# Exploring a minibinder's interface with bacterial acylphosphatase

The starting design is a 68-residue helical minibinder that sits against a helix and a strand of bacterial acylphosphatase.

Target: MNSSEKTYIKKYLSHGRVQGVGYRQFVHSTARKLALCGTVRNLPTGTVETLAYGPQSALNELLQALKKGPPAAEVSTVTITSDKQTTEKNWNDFTILY

Starting binder: SREALLANQLDDFTYYLLYDRGVPVVDEAAAREVIEEFLRTSPPEEQVRVTAAEFERQAAAYRAKAGQ

Structure prediction before any mutation:
């Protein structure tokens, strides 16, 4: 890993038809492939929340994937509601929360 | 509720098997049994968070049960 690359924790909120369509598993699979840590969960508002830690390049790739979603999803927008530079790693893996 | 937790986890597990492993769930009872066992045997705090390692354990359990 390039030691000069900065790392961040970002919070994404996905809107649209994103629950009951395999979105959580899609996010989980994508984040693992990008070596990101964090969590994904459904919110009572009908949205999906993703928290992810890693380098900016991987987090940008995650954002693009979140906007696309799995085949059954119809993602209307993805917003970043928190974006913090940190070297503190709060997770060792990427998990789905229920 | 326990029913909601089971339904949500089974849904995610079914998508995991299909898309990550290329294994469609044809034995629905086996898949349900795998998730029920996880919920029955895991501490409450682990029941509400599912890791990649847990998905891998569940996939192996499904393969052992399916078609029996």
């Amino acid at each position: 890993m390039n030691s000069s690359e900065k790392t961040y924790i970002k919070k994404y909120l996905s809107h649209g038809r994103v629950q009951g369509v395999g979105y959580r598993q899609f996010v989980h699979s994508t984040a693992r492939k990008l070596a990101l840590c964090g969590t994904v969960r459904n919110l009572p508002t009908g949205t999906v929340e993703t928290l992810a830690y890693g380098p900016q390049s991987a987090l940008n790739e995650l954002l693009q994937a979140l906007k696309k979603g799995p085949p059954a999803a119809e993602v209307s927008t993805v917003t970043i509601t928190s974006d913090k530079q940190t070297t503190e790693k709060n997770w060792n893996d990427f998990t789905i929360l229920y | 509720s326990r029913e909601a937790l089971l339904a949500n986890q089974l849904d995610d597990f079914t998508y995991y098997l299909l898309y990550d492993r290329g294994v469609p769930v044809v034995d629905e009872a086996a898949a349900r049994e795998v998730i029920e066992e996880f919920l029955r045997t895991s501490p409450p705090e682990e029941q509400v968070r599912v890791t990649a390692a847990e998905f891998e354990r569940q996939a192996a359990a499904y393969r052992a049960k399916a078609g029996q």

All structures and effects on binding here are computed, not measured.

The binder's first helix lies across target R24, Q25 and Y98. Binder V48 and V50 form backbone hydrogen bonds with target Y98 and I96, while the fourth helix meets target H28 and R32. Each variant is built from and compared with the reference, the best design so far.

## N to Q at position 8

What happens to binding if we go with glutamine here?

Prediction: It gets weaker. Binder N8 hydrogen-bonds to target R24 and rests against R24 and Y98. The longer glutamine keeps the bond but loses the R24 packing, suggesting a poorer fit despite new contacts from binder Q47 and V48.

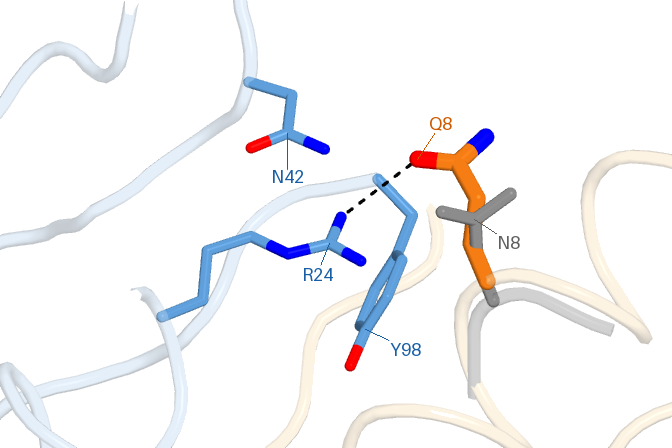
N to Q at position 8, with the old side chain gray, the new one orange, and target R24, N42 and Y98 blue. Each close-up shows one of several predicted models, with close polar atoms joined by dashes; the text goes by what most predictions agree on, which may be fewer bonds.

## Y to F at position 15, D to N at 20, F to G at 55

Do these replacements strengthen the binder's hold?

Prediction: No, binding gets much weaker. No reliable pose emerges. Binder Y15 loses its hydroxyl, D20 its charge, and F55 the ring that meets target H28 and I96, but their effects cannot be separated.

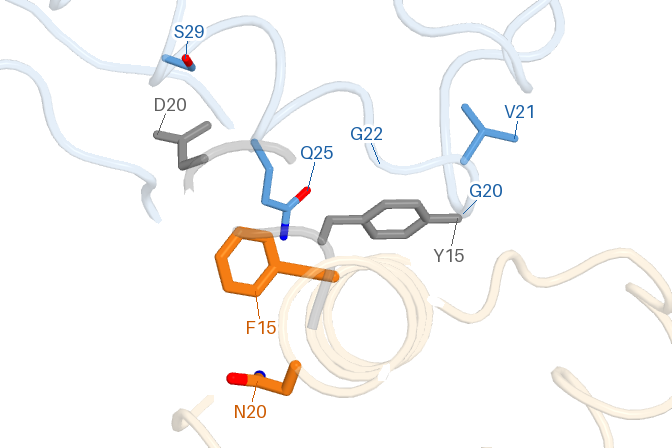
Y to F at position 15 and D to N at 20, with target V21, Q25 and S29.

## V to L at position 48

Is binding enhanced by the leucine variant?

Prediction: No, greatly diminished. The binder can no longer be placed with confidence. Leucine could in principle keep valine's backbone bond to target Y98, so that contact does not explain the loss.

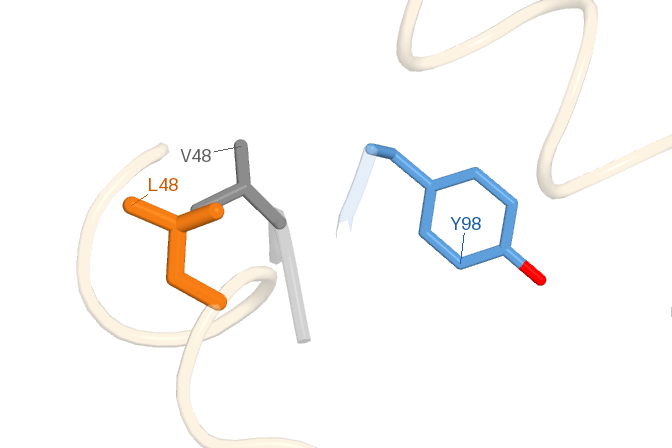
V to L at position 48, laid onto the reference pose beside target Y98.

## L to W at position 5, R to D at 49, A to E at 52

What happens to binding with this combination?

Prediction: It weakens sharply, leaving the pose uncertain. In the reference, binder L5 touches target Y98, A52 meets target R32, and R49 only grazes the strand. Added bulk or negative charge could be responsible.

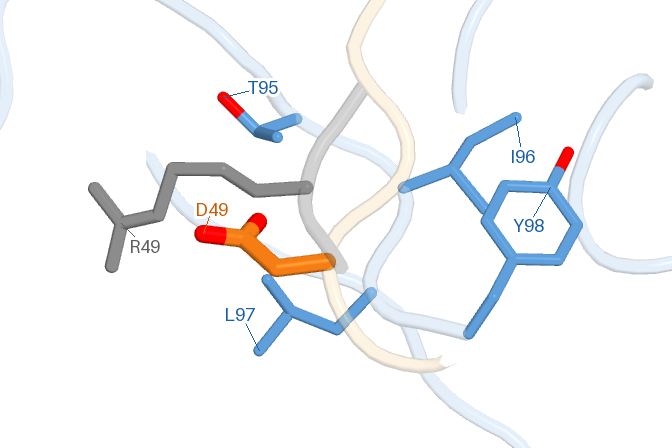
R to D at position 49, with target T95 through Y98.

## D to W at position 12

Does tryptophan here tighten the binder's grip?

Prediction: No, it loosens greatly. Binder D12 forms a salt bridge with target R24 and a hydrogen bond with Y98. Tryptophan removes the charge and probably crowds the site, and no dependable pose remains.

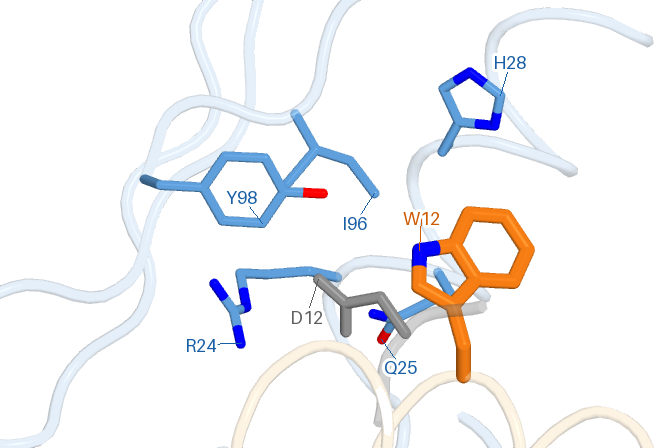
D to W at position 12, with target R24, I96 and Y98.

## F to A at position 55

Is binding enhanced by the alanine variant?

Prediction: No, severely diminished, with no clear placement. Binder F55 lies against target H28 and I96. A methyl group probably cannot cover the surface that the ring buries.

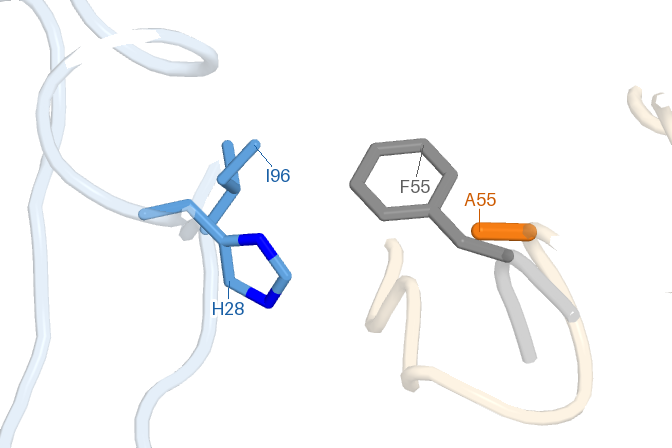
F to A at position 55, with target H28 and I96.

## Y to Q at position 15

What happens if we trade this ring for an amide?

Prediction: Binding gets weaker. Binder Y15 covers target V21, G22 and Q25, whereas glutamine misses V21. Losing that hydrophobic contact plausibly costs more than binder Y16 gains by reaching target Q25.

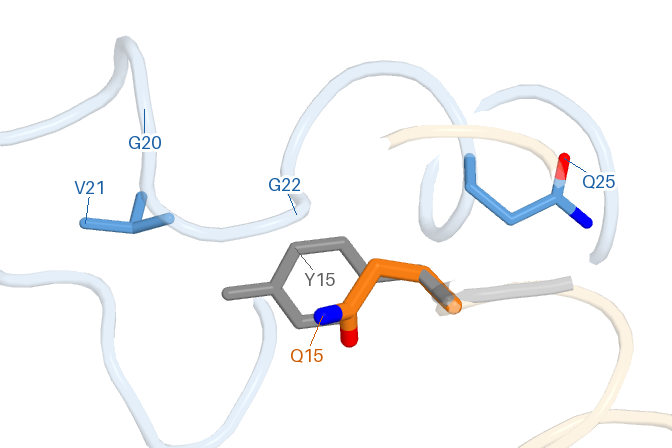
Y to Q at position 15, with target V21, G22 and Q25.

## R to K at position 49, V to A at 50, F to R at 55

Does this set strengthen the hold on the target?

Prediction: No, binding is far weaker and the pose unresolved. Putting a charge where binder F55 meets hydrophobic target I96 is a plausible cause, although the loop replacements may contribute.

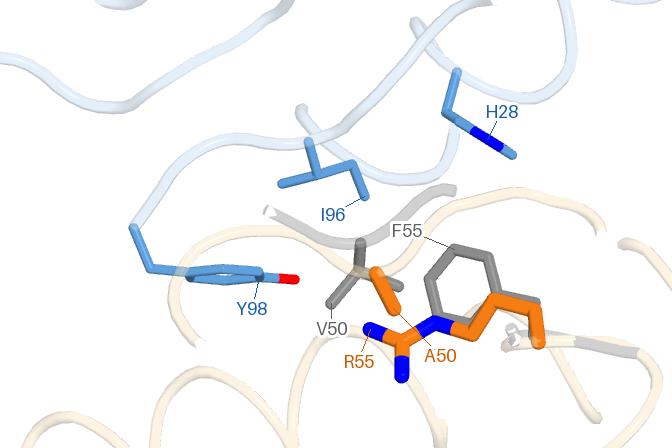
V to A at position 50 and F to R at 55, laid onto the reference pose with target H28, I96 and Y98.

## N to D at position 8, R to I at 49, E to W at 56

Is binding enhanced by this variant?

Prediction: No, greatly diminished. Tryptophan cannot reproduce binder E56's salt bridge to target R32, but without a trustworthy pose or separate tests, the cause stays open.

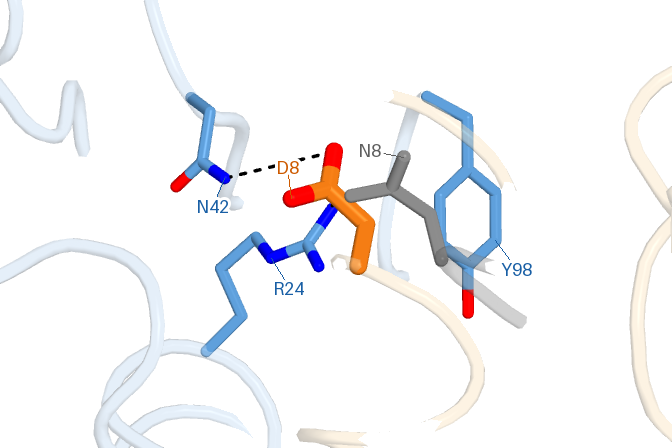
N to D at position 8, with target R24, N42 and Y98.

## V to A at position 50, T to S at 51, A to K at 61

What happens to binding if we make these together?

Prediction: It improves, and this variant becomes the reference. Binder A50 keeps the backbone bond to target I96 and the packing against Y98. Binder S51 only brushes target T95, where threonine rested, and binder K61 makes no lasting contact. Binder Y16 now touches target Q25. No single replacement can take the credit.

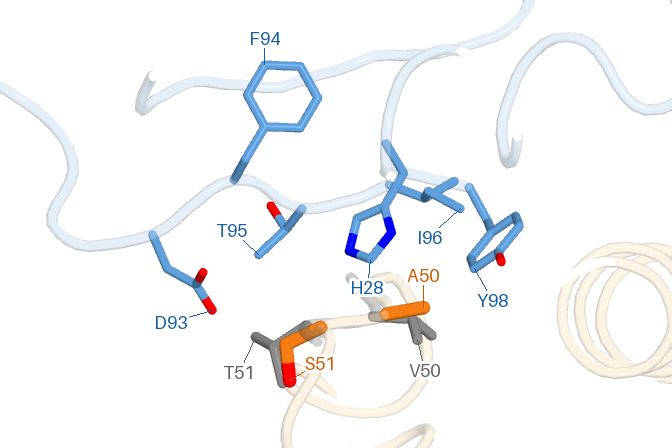
V to A at position 50 and T to S at 51, with target T95, I96 and Y98.

## D to E at position 12, Y to F at 15, Q to A at 47

Do these replacements firm up the binder's hold?

Prediction: No, it becomes much weaker, with no convincing pose. Glutamate keeps binder D12's charge, but its length may disturb the bonds to target R24 and Y98. The other replacements could also matter.

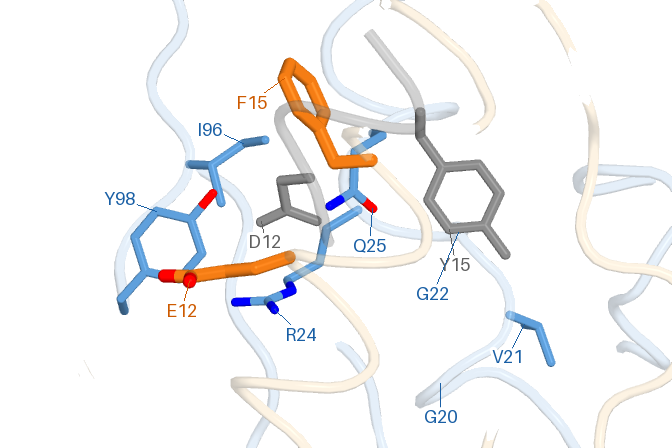
D to E at position 12 and Y to F at 15, with target V21, R24 and Y98.

## R to Q at position 21

Is binding enhanced by the glutamine variant?

Prediction: Yes, enhanced, and the replacement joins the reference. Neither side chain touches the target steadily, and binder Y16 loses its packing against target Q25, so contacts do not explain the gain. Removing a positive charge may ease repulsion from the target's arginines.

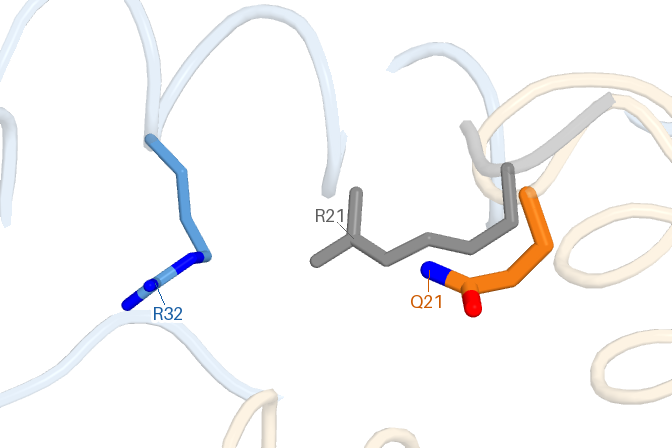
R to Q at position 21, with target R32.

## N to Q at position 8, V to T at 48, F to M at 55

What happens to binding with this trio?

Prediction: It drops steeply. Binder Q8 again loses packing against target R24, while binder T48 keeps its backbone bond. Binder M55 touches target Q25 and H28 but misses I96. The lost packing may outweigh new contacts from binder Y16 and R49.

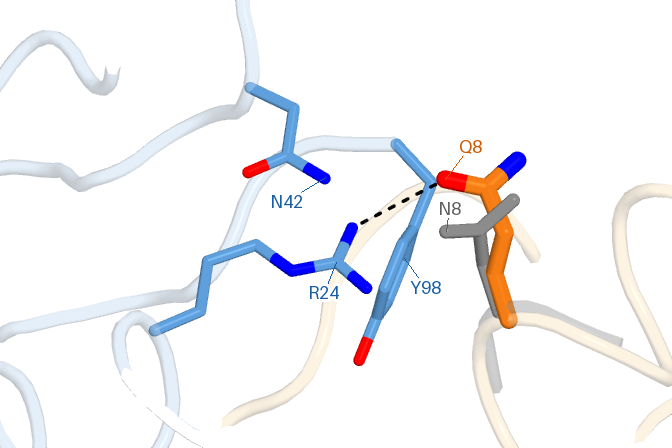
N to Q at position 8, with target R24, N42 and Y98.

## N to D at position 8, A to V at 50, S to R at 51

Does this combination strengthen the grip?

Prediction: No, binding gets far weaker. Binder D8 gains a salt bridge to target R24 but stops packing against it, and binder D12 loses contact with target I96. Binder V50 keeps its backbone bond, and R51 reaches target T95. An added salt bridge evidently guarantees no gain.

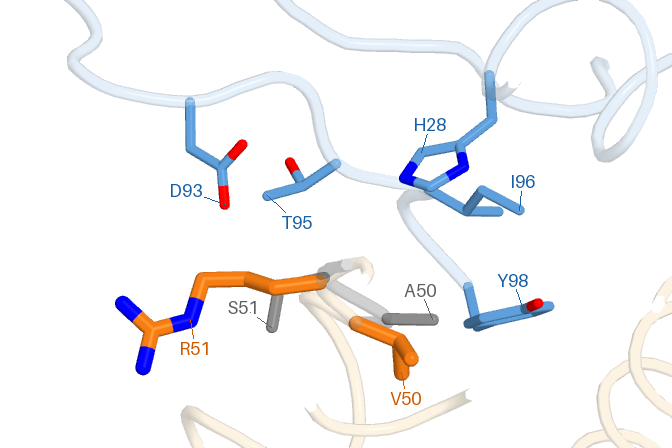
A to V at position 50 and S to R at 51, with target T95, I96 and Y98.

## N to E at position 8, A to L at 52, F to L at 55

Is binding enhanced by these replacements?

Prediction: No, sharply diminished, with no settled pose. Leucine may be too large beside target R32 or a poor substitute for the ring at H28, and glutamate may fit badly at R24.

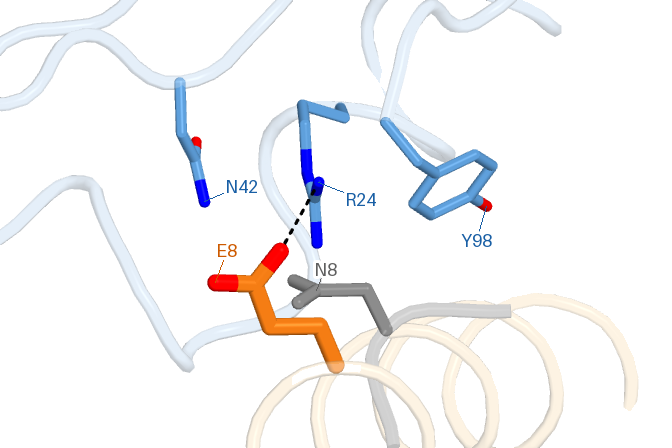
N to E at position 8, with target R24, N42 and Y98.

## L to M at position 5, D to E at 12, A to E at 50

What happens if we go with methionine and two glutamates?

Prediction: Binding gets much weaker, and the placement is unreliable. All three reference residues touch target Y98, so disturbed packing there is one possible reason.

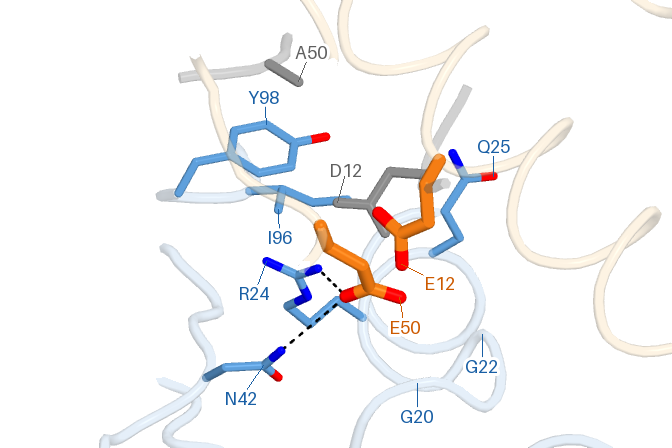
D to E at position 12 and A to E at 50, with target R24, I96 and Y98.

## What this target wants from a binder

The best design carries V to A at position 50, T to S at 51, A to K at 61 and R to Q at 21. It is predicted to bind far better than the start, with a confidently modelled interface.

Final binder: SREALLANQLDDFTYYLLYDQGVPVVDEAAAREVIEEFLRTSPPEEQVRASAAEFERQAAKYRAKAGQ

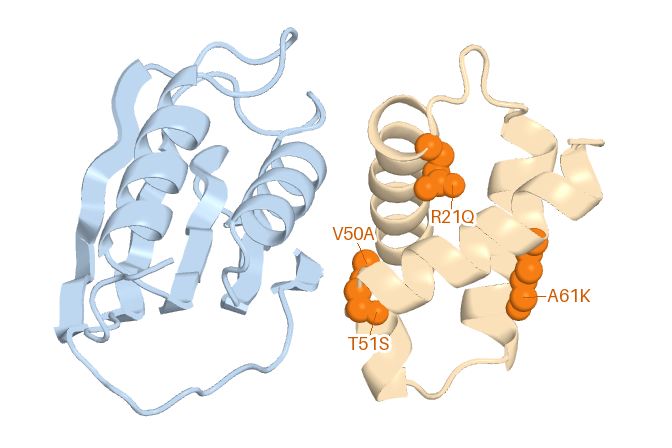
The final complex, with the target pale blue, the binder pale orange and the replaced side chains as orange spheres.

The predictions favor keeping the binder's central contacts: a short amide at position 8 and a short acid at 12 against target R24 and Y98, tyrosine at 15 over target V21, and phenylalanine at 55 against target H28 and I96. Backbone bonds from binder positions 48 and 50 persist, with valine preferred to leucine at 48.

They also favor neutral glutamine over arginine at binder position 21 and, as a group, small residues at 50 and 51 with lysine at 61. They argue against a bulky, uncharged residue at 12, a longer side chain at 8, and giving up the rings at 15 or 55.